Designing a minibinder against a CHC2-type zinc finger protein

The target is a zinc finger CHC2-type domain-containing protein from Bacillota, or possibly one domain of it. The site spans several helices and a lysine-rich loop.

Target sequence: MNIFQTVKENVTARQAAEQYGLKVNKNGMICCPFHDDRHPSMKVDKGFCCFACGAKGDVITFVADFFHIVPLEAAKKLAEDFRIPIFTDSSKKRNTSKKKEKPKRTLYQTEKKFEEWERESIRILSDYLHLLEEWKVSHAPKMPDEEWKAEFIEACQQTEKINYHLDLLVFGELQDRIEFLLDSGKDVKRIEERMEEYRRNNKEQTGRSIGSEGNEL

Starting binder, 93 residues: NKEERLRRLALKFIREIVESYDDEDKEDVFKIFLTFVELVLAQIRGDEKEVEELEKKLDEELNKFDDEEQEELIRIMSLIGMYILFEYYYGDR

The predicted pose of the binder on its target:
């Protein structure tokens, strides 16, 4: 296991923020150090994400950007500051990419397609979460003995799961995002179809309940 | 079948990537990417025993390279995995 993997398994972005003097509030938020920020706008957990400026990444990216150093030096700094033992193999190891050639066009196109898919998935899940949050209010039982509406039941059942998936897509490392796609790729498709059905039904009735914010993105 | 189609697409993809490496490294890099393709396919099948065996094999193959090269190879493998999974879930659209 290399130094990057070892550091990421042992140190979170929250721990790094605390180590280097940033005040983490009880909600896991800090004032973003990467833009002029008066209010806490960056969530720190395993990784980090600023909802104001869009800065995001893992703990190594956080420290690299915070100290203006390259990722290898950030990993070494974290290992030293958190006293993480680094196994150094004395055997000679190869680096085949020192004269790095550009990746083939197919690799670049795949990376772009994946980035687009991630953005679309975040949008779809965010629109659904917004609808679920609205249903928790608009379809809540008003009387103690009232039979619960299907929309309220769905909102109560799904909200935590959708928040977890958004956190994986926003904060997750590449491995976490692969795991999400492997385990939950069907769910994004199902939710997209659910949202299309919802929009279709609202078009037939009135317009009061549609998620107009999703349509502008 | 669907798994064989995925394997053929993945093999075509990794052969293109491997051509960007120096001749002396092509064989070792190809082995790494091939082991990873089989790992992803085993994960799709849910074959936990094969997944464990292939993970160990992959670790051994990666250990020949320094830490920075391992991170680059892992980044490329992740893109290969995304390609396979994207074709698995959306490939007939």
């Amino acid at each position: 296991m290399n130094i990057f993997q070892t550091v990421k398994e042992n140190v979170t972005a929250r721990q790094a923020a605390e180590q280097y003097g940033l005040k983490v509030n009880k909600n896991g938020m800090i004032c973003c150090p990467f833009h002029d920020d008066r209010h806490p706008s960056m969530k720190v957990d395993k990784g980090f994400c600023c909802f104001a400026c869009g800065a995001k990444g893992d703990v190594i990216t956080f420290v690299a950007d915070f100290f203006h150093i390259v990722p290898l030096e950030a990993a070494k700094k974290l290992a030293e500051d958190f006293r993480i033992p680094i196994f150094t193999d004395s055997s000679k190891k190869r680096n085949t990419s020192k004269k790095k050639e550009k990746p083939k066009r197919t690799l670049y196109q795949t990376e772009k397609k994946f980035e687009e898919w991630e953005r679309e998935s975040i949008r779809i899940l965010s629109d659904y979460l917004h609808l679920l949050e609205e249903w928790k209010v608009s379809h809540a039982p008003k009387m103690p003995d009232e039979e619960w509406k299907a929309e309220f039941i769905e909102a109560c059942q799904q909200t935590e799961k959708i928040n977890y998936h958004l956190d994986l897509l926003v904060f997750g490392e590449l491995q976490d995002r692969i795991e999400f796609l492997l385990d939950s790729g069907k769910d994004v498709k199902r939710i997209e179809e659910r949202m299309e059905e919802y929009r279709r039904n609202n078009k037939e009735q009135t317009g009061r309940s549609i998620g107009s914010e999703g349509n502008e993105l | 079948n669907k798994e064989e189609r995925l394997r053929r697409l993945a093999l075509k993809f990794i052969r293109e990537i491997v051509e960007s490496y120096d001749d002396e490294d092509k064989e070792d890099v190809f082995k790494i990417f091939l082991t990873f393709v089989e790992l992803v396919l085993a994960q799709i099948r849910g074959d936990e025993k094969e997944v464990e065996e292939l993970e160990k094999k992959l670790d051994e193959e990666l250990n020949k390279f320094d830490d920075e090269e391992q991170e680059e190879l892992i980044r490329i493998m992740s893109l290969i995995g995304m390609y396979i999974l994207f074709e698995y879930y959306y490939g007939d659209r």

All structures and binding effects here come from computation, not measurement. Mutations are always in the binder, and each variant is made from and compared with the parent, the best design so far.

1. Q: Is binding to the target preserved in the K64A variant? A: Predicted binding improves. The start has no reliable pose, whereas A64 in helix 3 makes a backbone-to-backbone hydrogen bond with target R94. Removing a positive charge may ease the approach to this basic loop. This variant becomes the parent.

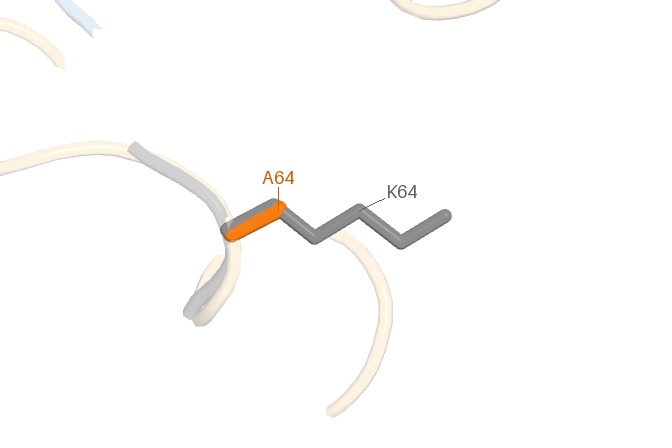
K64A, with the old side chain gray and the new orange; target residues, blue elsewhere, are too distant to draw. Here and below, any dashes link polar atoms that lie close in one sampled model; a bond that most other predictions lack is treated as absent in the text.

2. Q: Does R75Y affect how the binder binds? A: It seems to: predicted binding weakens. R75 in helix 4 forms a salt bridge with target E111, which neutral tyrosine cannot reproduce, and the pose becomes uncertain. The parent stays.

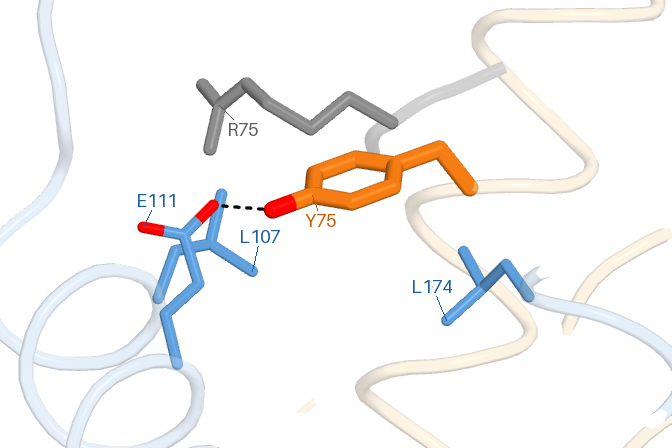
R75Y with target L107, E111 and L174.

3. Q: Would ordering N63P, E69D, R75L and Y89M give me a better binder? A: No, a much worse one is predicted. In the parent, N63 hydrogen-bonds to target K93 and E69 to target T96, R75 pairs with target E111, and Y89 rests against target L181, G185 and K186. The variant has no dependable pose, and the blame cannot be divided.

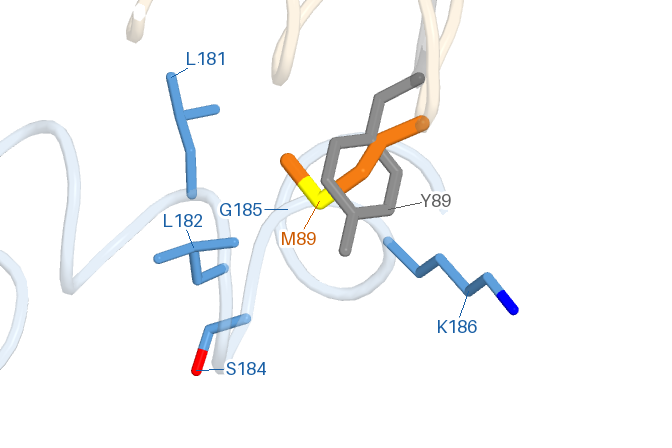
Y89M laid onto the parent's pose, with target L181, L182, G185 and K186.

4. Q: Is binding preserved with R75Y and M82I? A: Preserved and greatly improved, in the prediction. Y75 hydrogen-bonds to target E111 and lies against target L174. Also in helix 4, I82 keeps methionine's contacts with target F114 and I178, trading target W117, L174, R177 and L181 for T110, while binder F86 picks up target L181. Since R75Y alone hurts, M82I makes the difference, at least alongside Y75, perhaps because its branched side chain seats the helix better. Both mutations carry forward.

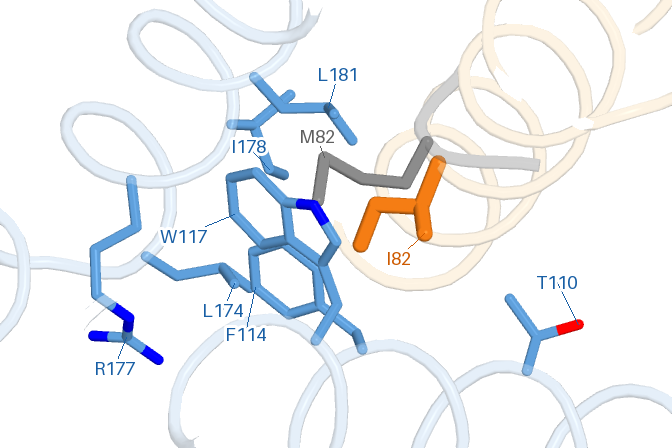
M82I with target T110, F114, W117, I178 and L181.

5. Q: Tell me whether F13Y, Q43E, E71A and G81K affect binding. A: They seem to: modelled binding improves. In helix 1, Y13 adds a hydrogen bond to target T110. In helix 4, K81 reaches target I178 and forms a salt bridge with target E179, where glycine has no lasting contact. A71 loses a hydrogen bond to target N2, and E43 trades packing against target L182 for a like charge near target E179. The gains presumably outweigh these costs, and all four mutations enter the parent.

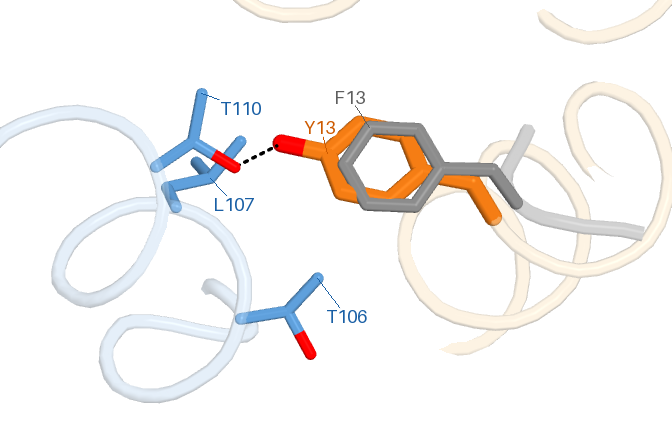
F13Y with target T106, L107 and T110.

6. Q: Would I17Q, D28K, E69D and L85M give me a better binder? A: No, a far worse one is expected. K28 in helix 2 loses the salt bridge to target R94, which it may repel, and D69 lets go of target N95, T96 and S97. Q17 loses target P103, and M85 loses target L181.

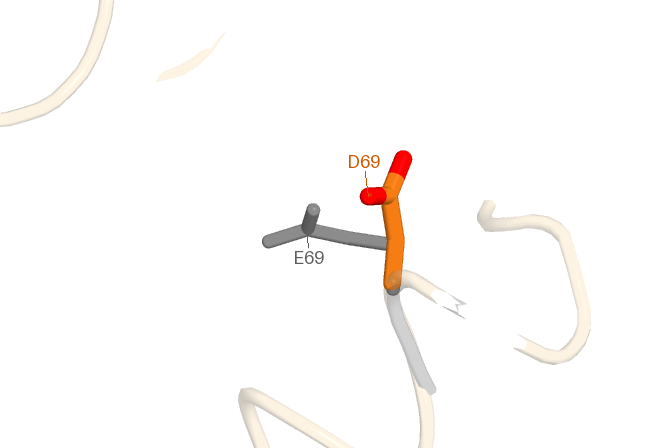
E69D, with the parent laid onto the variant's pose.

7. Q: Is binding preserved with E69D and S78T? A: No, predicted binding is sharply reduced. The shorter D69 holds target T96 but loses target N95 and S97. T78 rests on target I178, which serine only grazes, while binder Y75 loses target L174. Shorter reach or added bulk could be responsible.

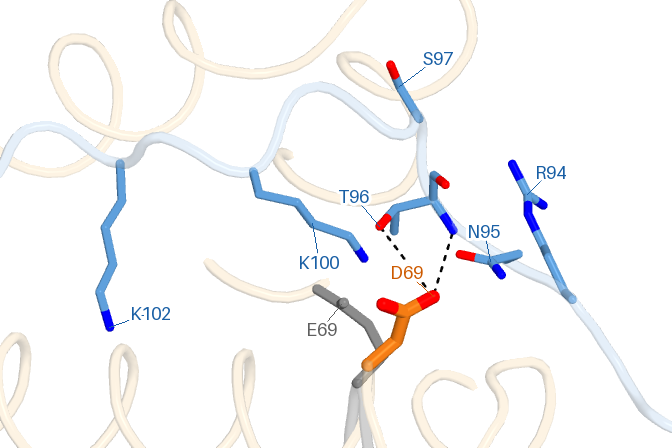
E69D with target N95, T96 and S97.

8. Q: Do D66S, E69D, S78T and Y83F affect binding? A: They seem to: computed binding weakens. S66, in a binder loop, loses target N95, and D69 loses target S97. T78 meets target L174 and I178, while F83, like tyrosine, only brushes target T110. The contacts do not clearly explain why the drop is smaller than in variant 7.

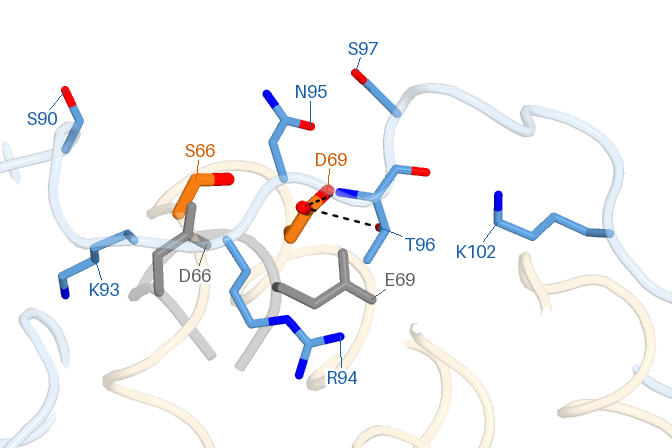
E69D and D66S with target R94, N95, T96 and S97.

9. Q: Would ordering E68S and S78K give me a better binder? A: No, a much worse one is predicted, with no trustworthy pose. Serine probably cannot match the reach of E68 in helix 4 to target L72 and N95. Lysine at 78 may crowd target L174, Q175 and I178.

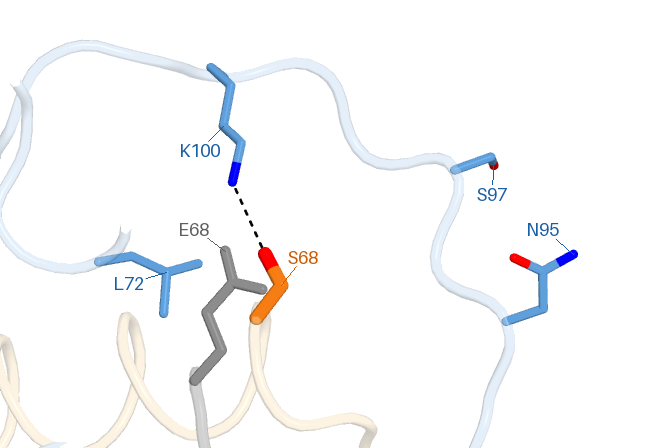
E68S with target L72, N95, S97 and K100.

10. Q: Is binding preserved with F65E and K81F? A: No, it is predicted to fall. F81 still touches target I178 but has no charge to pair with target E179. In the binder's loop, E65 gives up phenylalanine's packing against target R94.

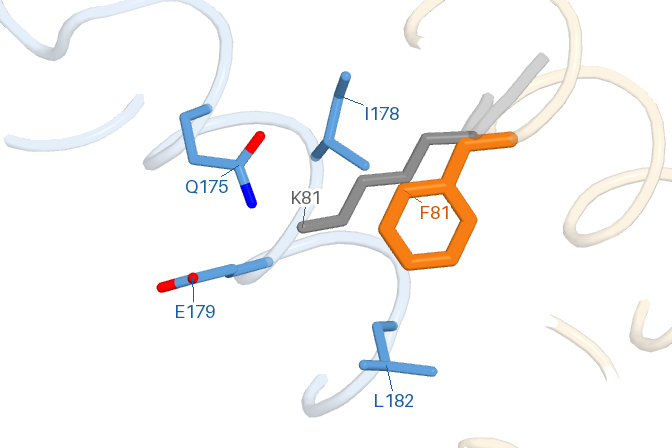
K81F with target Q175, I178, E179 and L182.

11. Q: Tell me whether E16D, D22A, D67K and Y83V affect binding. A: They seem to: modelled binding weakens greatly. The shorter D16 in helix 1 loses its hydrogen bond to target T106. V83 settles against target T110, while binder Y13 loses its bond there. Positions 22 and 67 only skim the target before and after, though both lose negative charge.

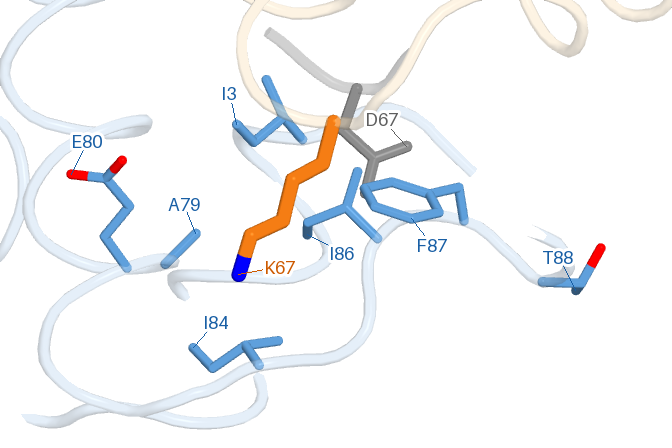
D67K with target I3, F87 and T88.

12. Q: Would I17H and F65Q give me a better binder? A: No, a worse one is expected. In helix 1, H17 keeps target L107 but loses target P103. Q65 exchanges packing against target R94 for a hydrogen bond to target N95. Either position may prefer a nonpolar side chain.

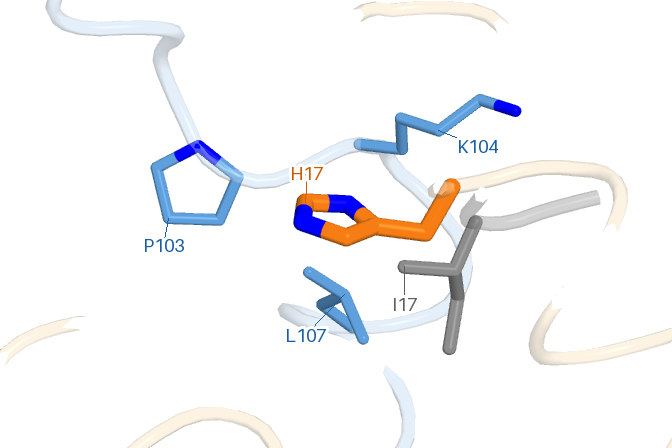
I17H with target P103, K104 and L107.

13. Q: Is binding preserved with Y13Q, E16R, Y21M and E68D? A: No, computed binding is reduced. Q13, R16 and D68 lose hydrogen bonds to target T110, T106 and N95, respectively. M21, in a binder loop, lacks tyrosine's contact with target T96 and K100.

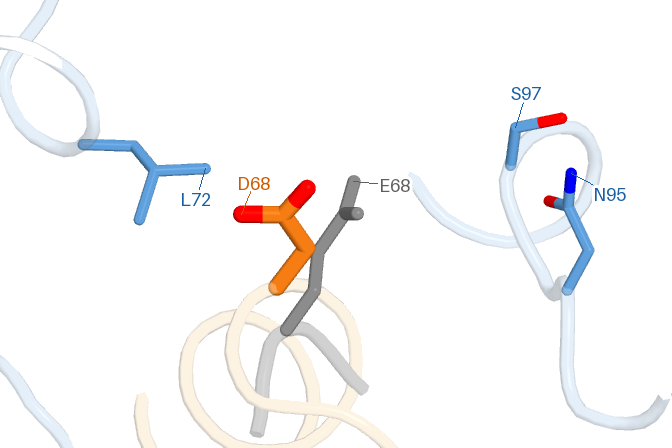
E68D with target L72, N95 and S97.

14. Q: Do Y13S, Y21W, F65N and Y90V affect binding? A: They seem to: predicted binding weakens severely, and no clear pose emerges. Y90 in helix 4 lies against target W117 and K189 and hydrogen-bonds to target W117 and G185, a role valine is unlikely to fill. The other mutations also replace interface aromatics, so no single cause stands out.

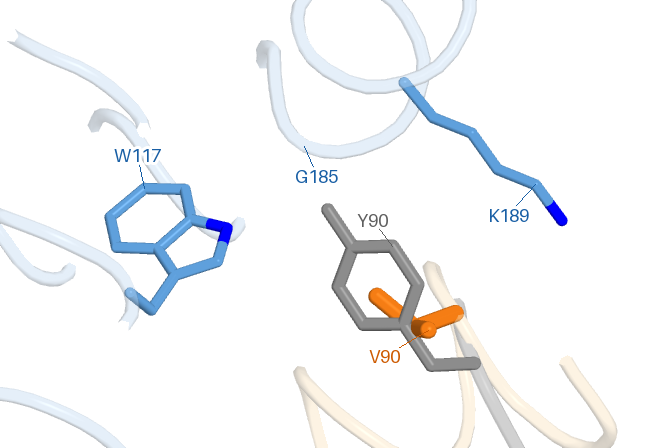
Y90V laid onto the parent's pose, with target W117, G185 and K189.

15. Q: Would ordering D66S give me a better binder? A: No, a roughly equivalent one is predicted. S66 touches target K92 in place of aspartate's hydrogen bonds to target R94 and N95, suggesting that those bonds are dispensable. The parent stays.

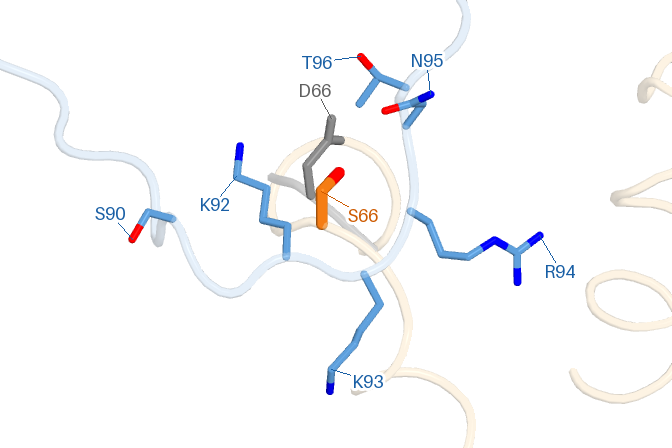
D66S with target K92, R94 and N95.

16. Q: Is binding preserved with Y13N and E72N? A: No, modelled binding is reduced. The small N13 hardly reaches target T106 and loses the bond to target T110. Neutral N72 in helix 4 forfeits a salt bridge with target K102.

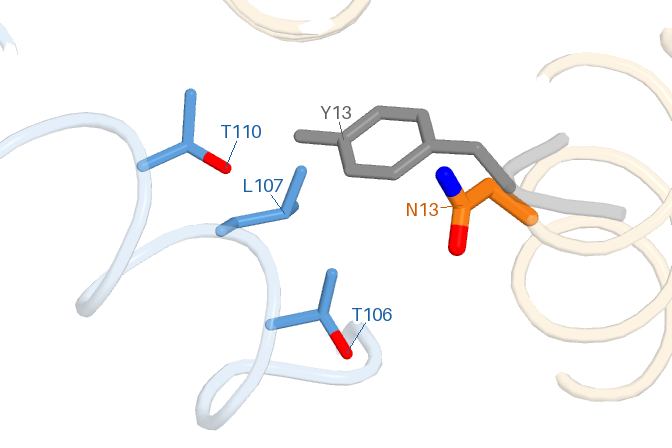
Y13N with target T106, L107 and T110.

17. Q: Tell me whether Y13A, A64R, D67E and E69K affect binding. A: They seem to: predicted binding is far weaker. The pose shifts, with position 13 leaving target T106 and T110, position 64 leaving target R94, and position 69 leaving target N95 through S97. E67 makes no lasting contact. The basic loop may repel the new positive charges.

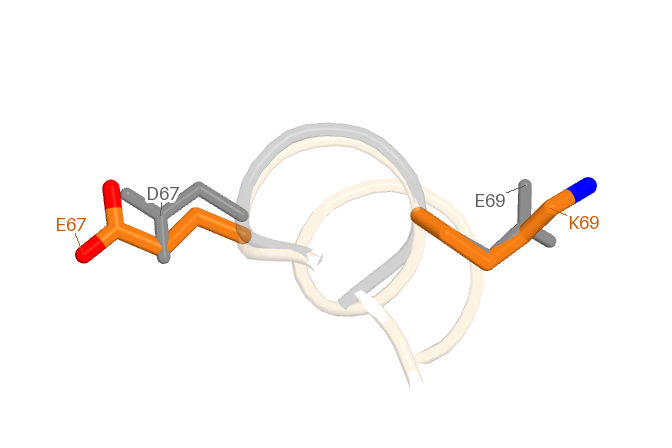
E69K and D67E, with the parent laid onto the variant's pose.

The best design is variant 5, which carries F13Y, Q43E, K64A, E71A, R75Y, G81K and M82I and is predicted to bind far better than the start.

Final sequence: NKEERLRRLALKYIREIVESYDDEDKEDVFKIFLTFVELVLAEIRGDEKEVEELEKKLDEELNAFDDEEQAELIYIMSLIKIYILFEYYYGDR

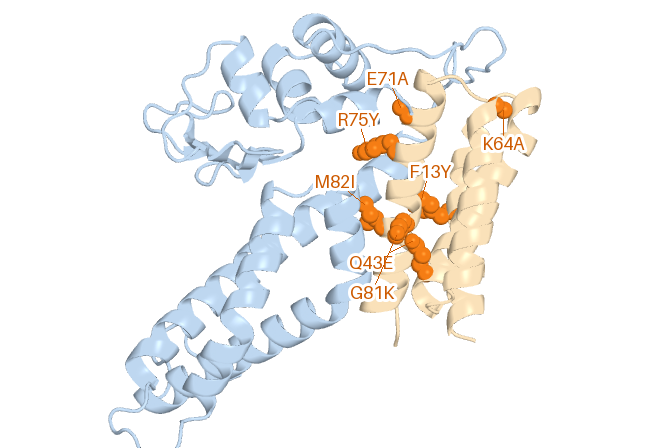
The final complex, with the target pale blue, the binder pale orange and side chains that differ from the start as orange spheres.

The predictions favor a largely hydrophobic face on binder helix 4, with I82, L85, F86, Y89 and Y90 covering target F114, W117, I178, L181 and L182. Tyrosine at 75 is favored with isoleucine at 82, but not with methionine. Lysine at 81 complements target E179, while binder Y13, E16 and I17 supply hydrogen bonds and packing from target P103 to T110.

Along the target's basic loop, the predictions favor alanine at binder position 64, aromatics at 21 and 65, and acids at 28, 68, 69 and 72; position 66 tolerates serine. They disfavor adding positive charge beside that loop, shortening the glutamates at 16, 68 and 69, enlarging S78 or shrinking Y13. Most of these preferences are inferred from mutations made in groups, so the overall pattern is firmer than any single position.